Fitting a nanobody to a SUF system NifU family protein

Let's begin with a leucine. It lies on a helix of the target, among lysines and arginines, a greasy spot in charged surroundings, and the starting binder rests aromatic rings against it. The target is a SUF system NifU family Fe-S cluster assembly protein from Candidatus Woesearchaeota, possibly just one domain of it, and the binder is a nanobody of 125 residues.

Here is the target: MEEIYKENIIDHYKNPRNKREMTSADVVSKEHNPLCGDEVTMYFKVDNGTITEVSFTGEGCAISQAAVSLLTDLIKGKKIEEIKKLPAETVLELLGIQISHTRIRCALLGLKTIHNGFRDR

And here is the starting nanobody: DVQLVESGGGLVQPGGSLRLSCAASGRTFSNYAMGWFRQAPGKEREFVVAIGRSGLTLDAVSLEGRFTISRDNAKNTVYLQINSLRPEDTAVYYCASGGNILYFDYEEEDAYDYWGQGTLVTVSS

The predicted pose of the binder on its target:
């Protein structure tokens, strides 16, 4: 069971979904993890309060990159109001493995990027 | 209304340990995020550590993992274990609580609705 989640993490790390720049984005948000130097930039197109496109760029460990890749697939088509309230537990469930205390910030870097990008919206 | 009462502060030697308690009264705190903040003399209050309703924790990176939070929902109490105490840890420590706090807002003072009176920790040389 945990092997399936580990393989999914490796797949999203090696074959990331939605990893590209977006030149016409409505929202651009960038965050980094000061502990390990991981960084993520996320790009969003929004129409009538709904996220119609999402992409990301950046560098980081397998956990951070896979988490962002999974998260971009999850939030595509969702309302801004819904993703502003997305709990950290949802991201950890997507990864499906136990995340150590020292790795939690890596796992949640994409979520931080979303929350900061839409904080005032 | 929720009332929060901290206890366990006092004078300690450098390198020692201390356990602070925060007792909540009023509404059930099991649905609240609980946090610890501190204010050293002449400084702004700063985030120490917090724990969410699910048990997920966030701690201040600068404190190097020396501060551990835990909660006992049956007793409506949250604890702060402080290890390897240093003179710079001298501060008034405050317990705080709030509902519906997002994980990355755990470190933001204005996300918390209820605050205790504080308990003084003094680390002597």
């Amino acid at each position: 069971m945990e092997e399936i989640y580990k393989e999914n993490i490796i797949d999203h790390y090696k074959n990331p979904r939605n990893k590209r720049e977006m030149t016409s984005a409505d929202v651009v948000s960038k965050e980094h993890n000061p502990l390990c130097g991981d960084e993520v930039t996320m790009y969003f197109k929004v129409d009538n309060g709904t996220i119609t496109e999402v992409s990301f760029t950046g560098e980081g460990c397998a956990i951070s990159q896979a988490a962002v890749s999974l998260l971009t697939d999850l939030i595509k088509g969702k309302k801004i109001e819904e993703i502003k309230k997305l709990p950290a537990e949802t991201v950890l469930e997507l990864l499906g493995i136990q995340i150590s205390h020292t790795r939690i910030r890596c796992a949640l870097l994409g979520l931080k990027t979303i929350h900061n990008g839409f904080r005032d919206r | 209304d929720v009332q929060l009462v901290e206890s366990g502060g006092g004078l300690v030697q450098p390198g020692g340990s201390l356990r602070l308690s925060c007792a909540a009264s009023g509404r059930t705190f099991s649905n609240y995020a609980m946090g610890w903040f501190r204010q050293a003399p002449g400084k702004e209050r700063e985030f120490v550590v917090a724990i969410g309703r699910s048990g997920l924790t966030l701690d201040a990176v600068s404190l190097e993992g020396r501060f551990t939070i835990s909660r006992d929902n049956a007793k409506n109490t949250v604890y702060l274990q402080i290890n390897s105490l240093r003179p710079e840890d001298t501060a008034v420590y405050y317990c705080a609580s709030g509902g519906n706090i997002l994980y990355f807002d755990y470190e933001e003072e204005d996300a918390y609705d209820y605050w205790g009176q504080g308990t003084l920790v003094t680390v002597s040389s």

Every structure you will meet is computed, and the effect of each substitution is inferred from those predictions, with nothing measured. Numbering runs sequentially along each chain, without an antibody scheme.

Our leucine is the target's Leu108. From the binder's CDR3, Tyr103 touches it and Ala88, while Phe104 touches it and Lys112. Beside them, the binder's Leu102 rests on the target's Lys85, and its Asp105 forms a salt bridge with Arg119. From CDR2, Ser54 hydrogen-bonds to the target's Glu89, Leu56 lies against Leu92 and Ile104, and Asp59 hydrogen-bonds to His101 and, through a backbone bond, to Arg105. The framework's Val61 meets the target's Leu35 and Arg105. Substitutions are always in the binder, and each trial is compared with the running best, initially this design.

We start with Phe104→Leu, which is classed as affinity-reducing in the prediction. The phenylalanine lies against the target's Leu108 and Lys112, whereas the leucine variant cannot be placed on the target with confidence. Leucine is hydrophobic too, so the missing ingredient may be a broad, flat ring.

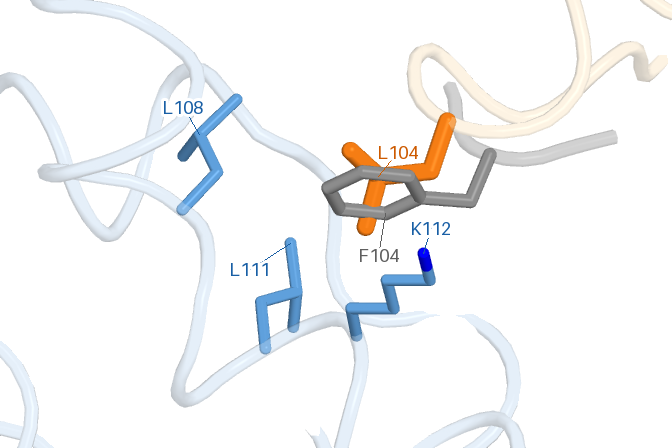
Phe104→Leu beside the target's Leu108, Leu111 and Lys112, with the old side chain gray, the new one orange and target residues blue. Each close-up shows one of several predicted models, with close polar atoms joined by dashes; the description keeps to bonds found in a majority of the models.

Carrying Asp105→Glu, the binder is expected to attach less firmly. Aspartate pairs with the target's Arg119; glutamate keeps the charge but yields no reliable complex. Perhaps the extra methylene puts that charge in an awkward place.

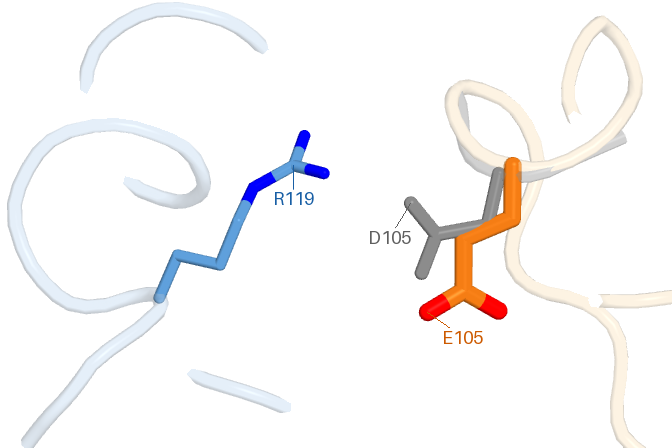
Asp105→Glu with the target's Arg119.

Now Leu56→Ile, and its predicted consequence for complex formation is a loss. Leucine nestles against the target's Leu92 and Ile104, but with its isomer the binding arrangement becomes uncertain. Isoleucine branches closer to the backbone, which suggests that shape matters here as well as greasiness.

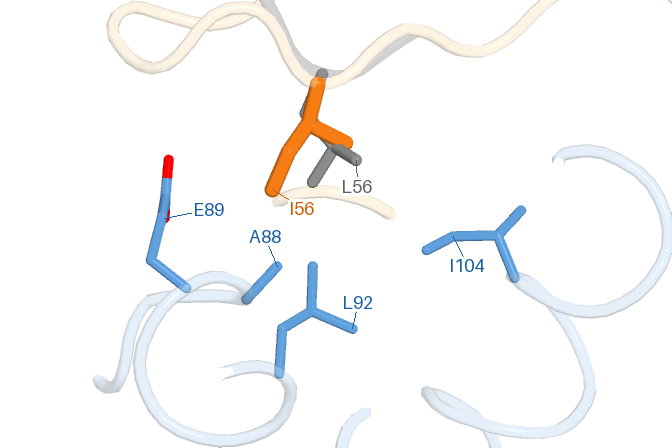
Leu56→Ile among the target's Ala88, Glu89, Leu92 and Ile104.

Should the binder carry Thr57→Trp, its predicted affinity rises sharply. This CDR2 threonine only grazes the target's His101. Tryptophan settles against the histidine and adds a backbone hydrogen bond to it, and the wide indole plausibly offers a surface that threonine cannot. This becomes the running best.

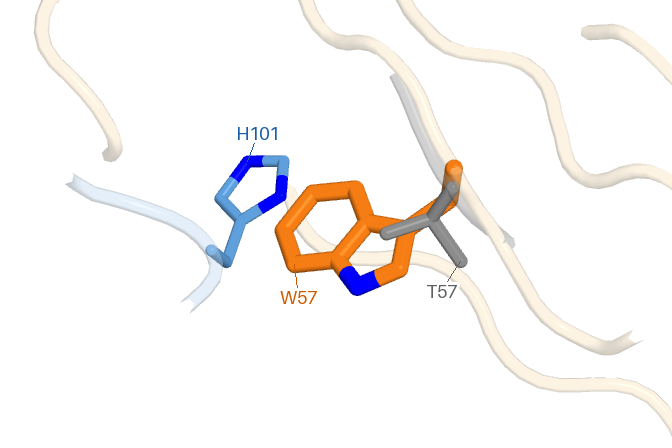
Thr57→Trp with the target's His101.

If we then make Trp57→Val, modelled binding is badly compromised. Valine still touches the target's His101, but the backbone hydrogen bond goes. The binder's Leu56 also loses the target's Ile104, and its Val61 loses Arg105. Valine is about the size of threonine, so both results suggest that a large side chain helps seat this stretch. Trp57 stays.

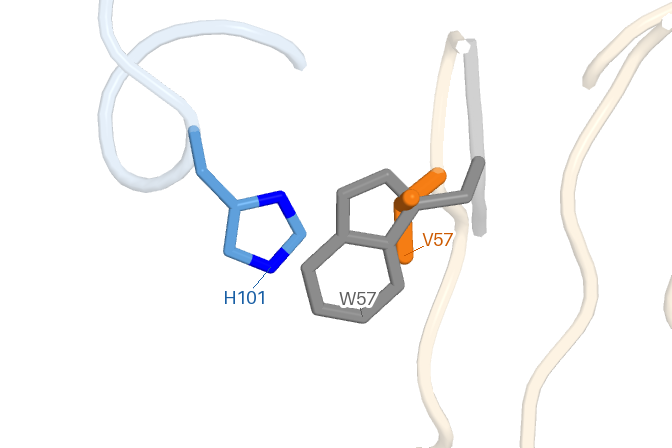
Trp57→Val with the target's His101.

When Phe104→Leu + Asp105→Leu is introduced into the running best, predicted binding is greatly weakened. Phe104 here covers the target's Leu108, Leu111 and Lys112; its replacement keeps the latter two and reaches His115, but lets go of Leu108. The leucine at binder position 105 cannot form the salt bridge to Arg119 and finds no lasting partner. Either substitution could contribute to the drop.

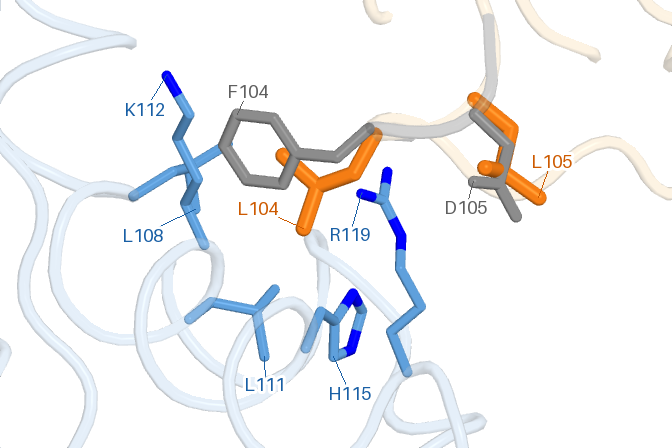
Phe104→Leu + Asp105→Leu with the target's Leu108, Leu111, Lys112, His115 and Arg119.

Next comes Ser54→Pro + Asp105→Leu, computed to be strongly affinity-reducing. The serine hydrogen-bonds to the target's Glu89 and the aspartate pairs with Arg119. Proline has no hydrogen to donate, leucine has no charge, and no dependable complex emerges. With both loops altered, we cannot divide the blame.

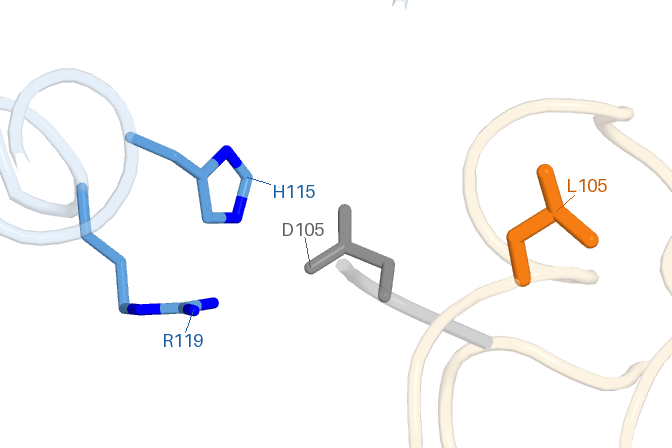
Asp105→Leu near the target's His115 and Arg119, with the variant laid onto the earlier design's pose.

With Tyr103→Gln, the binder is predicted to hold on far less firmly. Tyrosine covers the target's Ala88 and Leu108, while the glutamine variant has no trustworthy placement. A flexible, polar amide is probably a poor substitute for a ring on this nonpolar patch.

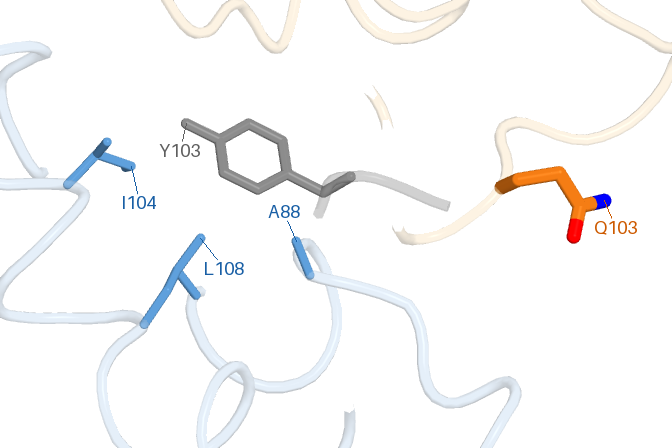
Tyr103→Gln by the target's Ala88, Ile104 and Leu108, with the variant laid onto the earlier design's pose.

For Leu56→Pro, the computed consequence is a large loss. In place of leucine's fit against the target's Leu92 and Ile104, we again get an uncertain complex. Proline is shorter and restricts the backbone. Together with isoleucine, it suggests that this spot suits leucine's reach and freedom near the main chain.

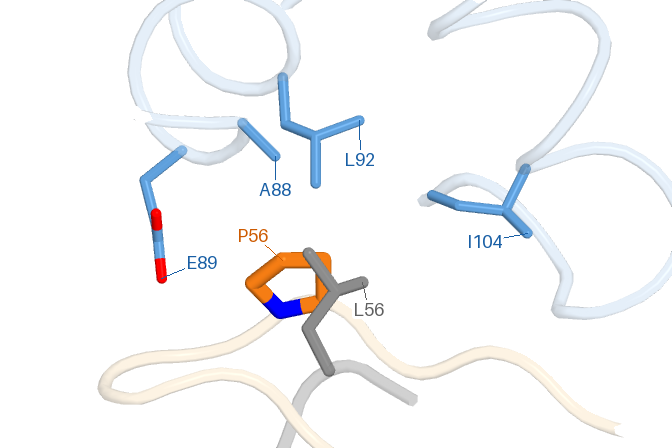
Leu56→Pro among the target's Ala88, Glu89, Leu92 and Ile104.

Should the binder carry Tyr103→Trp + Phe104→Tyr, its affinity is expected to fall. The tryptophan keeps the target's Ala88 and Leu108 and adds Lys112. The new tyrosine keeps Leu111 and Lys112 and hydrogen-bonds to His115, but leaves Leu108. Elsewhere, the binder's Leu58 touches the target's Arg105 and its Glu107 forms a salt bridge with that arginine, while its Leu102 loses Lys85. New contacts, you see, need not add up to a better design. The enlarged rings may crowd each other, though neither substitution is isolated here.

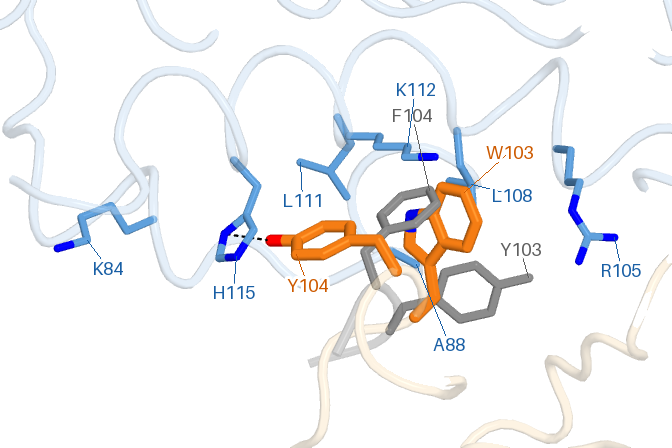
Tyr103→Trp + Phe104→Tyr with the target's Lys84, Ala88, Arg105, Leu108, Leu111, Lys112 and His115.

If we make Tyr103→Phe + Glu108→Val, predicted binding improves. Phenylalanine retains the target's Ala88 and Leu108 and also reaches Ile104, and the binder's Leu102 picks up His115. Binder position 108, in CDR3, has no persistent target contact as either glutamate or valine. Shedding a hydroxyl could suit the nonpolar patch, but the gain belongs to the pair, and both substitutions enter the running best.

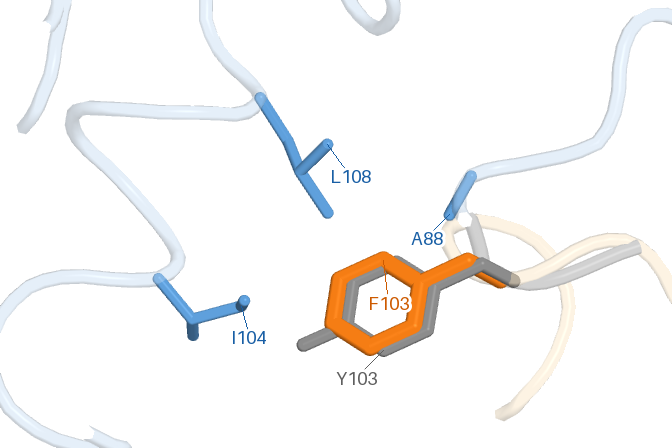
Tyr103→Phe with the target's Ala88, Ile104 and Leu108.

When Asp59→Thr is introduced, modelled binding is left essentially unchanged. Threonine keeps the backbone hydrogen bond to the target's Arg105, but gives up aspartate's hydrogen bond to His101 and the salt bridge it makes with Arg105 in the running best. Meanwhile, the binder's Glu64 hydrogen-bonds to His101 and touches Leu35, and its Leu56 gains Glu89. These may compensate. Asp59 is retained.

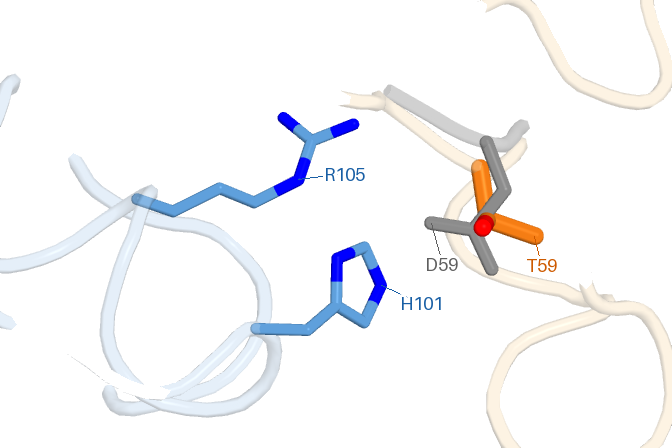
Asp59→Thr with the target's His101 and Arg105.

Now take Phe104→Trp, which the prediction classes as affinity-enhancing. In the running best, phenylalanine touches the target's Leu108 and Lys112. Tryptophan keeps these, extends to Arg105 and Leu111, and hydrogen-bonds to the backbone of Leu108. The binder's Leu56 gains Glu89, though its Leu102 loses His115. Indole combines a broad face with an NH donor, which seems to suit this helix. We carry Trp104 forward.

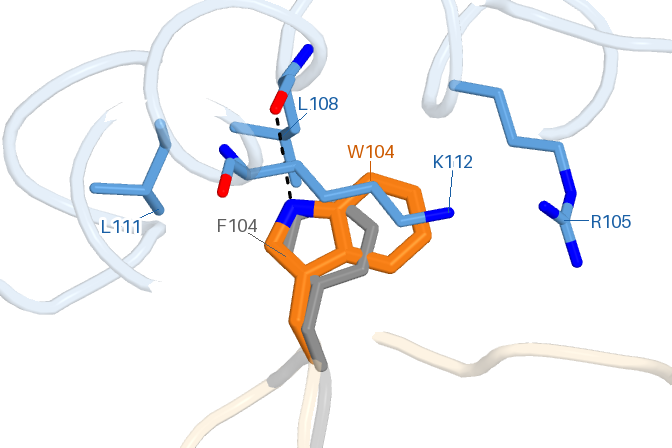
Phe104→Trp with the target's Arg105, Leu108, Leu111 and Lys112.

Carrying Trp104→Tyr, the binder is expected to attach much less firmly. Tyrosine holds the target's Leu108 and Lys112 but loses Arg105, Leu111 and the backbone hydrogen bond, and the binder's Leu56 slips off Glu89. Tyrosine is aromatic and can donate a hydrogen bond too, so indole's size and donor position probably make the difference. Trp104 stays.

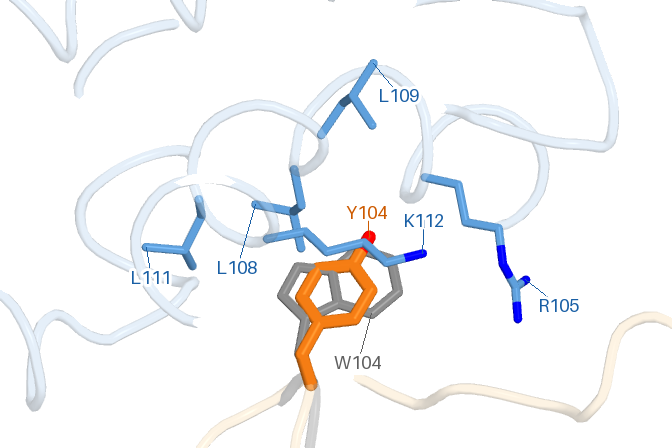
Trp104→Tyr with the target's Arg105, Leu108, Leu109, Leu111 and Lys112.

For Asp110→Gly, the predicted consequence is no real difference. Neither residue at this CDR3 position keeps steady contact with the target, which may be why removing the side chain matters so little. The running best is unchanged.

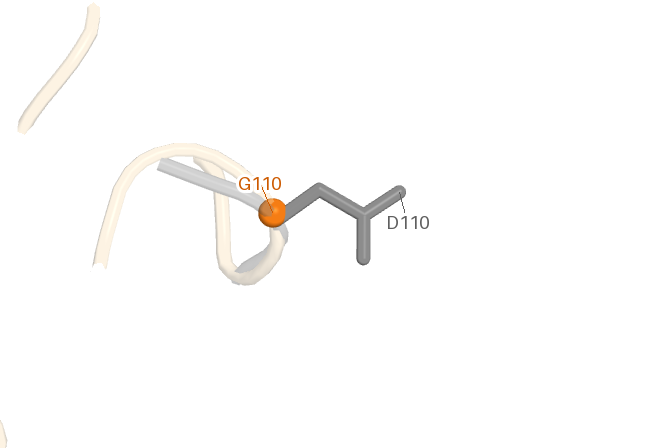
Asp110→Gly, with no target residue close enough to be drawn.

The overall best, then, carries Thr57→Trp + Tyr103→Phe + Phe104→Trp + Glu108→Val. It is predicted to bind far better than the start, and its interface is modelled with confidence.

Here is its sequence: DVQLVESGGGLVQPGGSLRLSCAASGRTFSNYAMGWFRQAPGKEREFVVAIGRSGLWLDAVSLEGRFTISRDNAKNTVYLQINSLRPEDTAVYYCASGGNILFWDYEVEDAYDYWGQGTLVTVSS

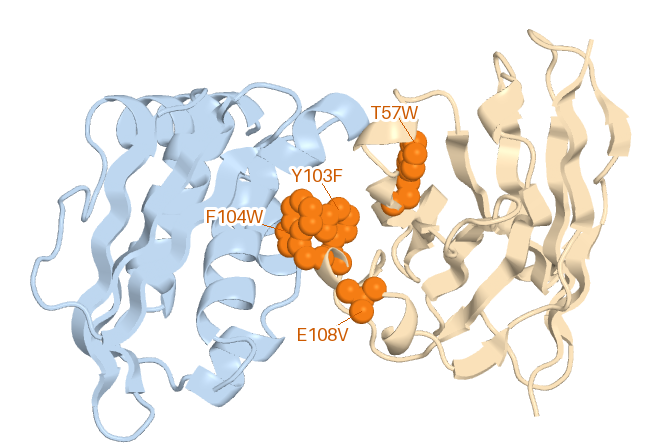
The whole final complex, with the target pale blue, the binder pale orange and the side chains that differ from the start as orange spheres.

So what does this target want? The predictions favor aromatic cover around its Leu108: tryptophan at binder position 104, bonding to the helix backbone, and a ring at 103 facing Ala88 and Ile104, with phenylalanine tested only alongside the binder's Val108. In CDR2 they favor tryptophan at 57 against the target's His101 and leucine at 56 against Leu92 and Ile104. They support keeping the binder's Asp105 opposite Arg119 and, less certainly, its Ser54 opposite Glu89. Binder position 59 tolerates threonine, and 110 tolerates glycine.

They argue against small, branched side chains at binder position 57, isoleucine or proline at 56, glutamine at 103, leucine or tyrosine at 104, and glutamate or, tested only in pairs, leucine at 105. On this surface, even a conservative swap can lower predicted binding, so match the shape as carefully as the chemistry.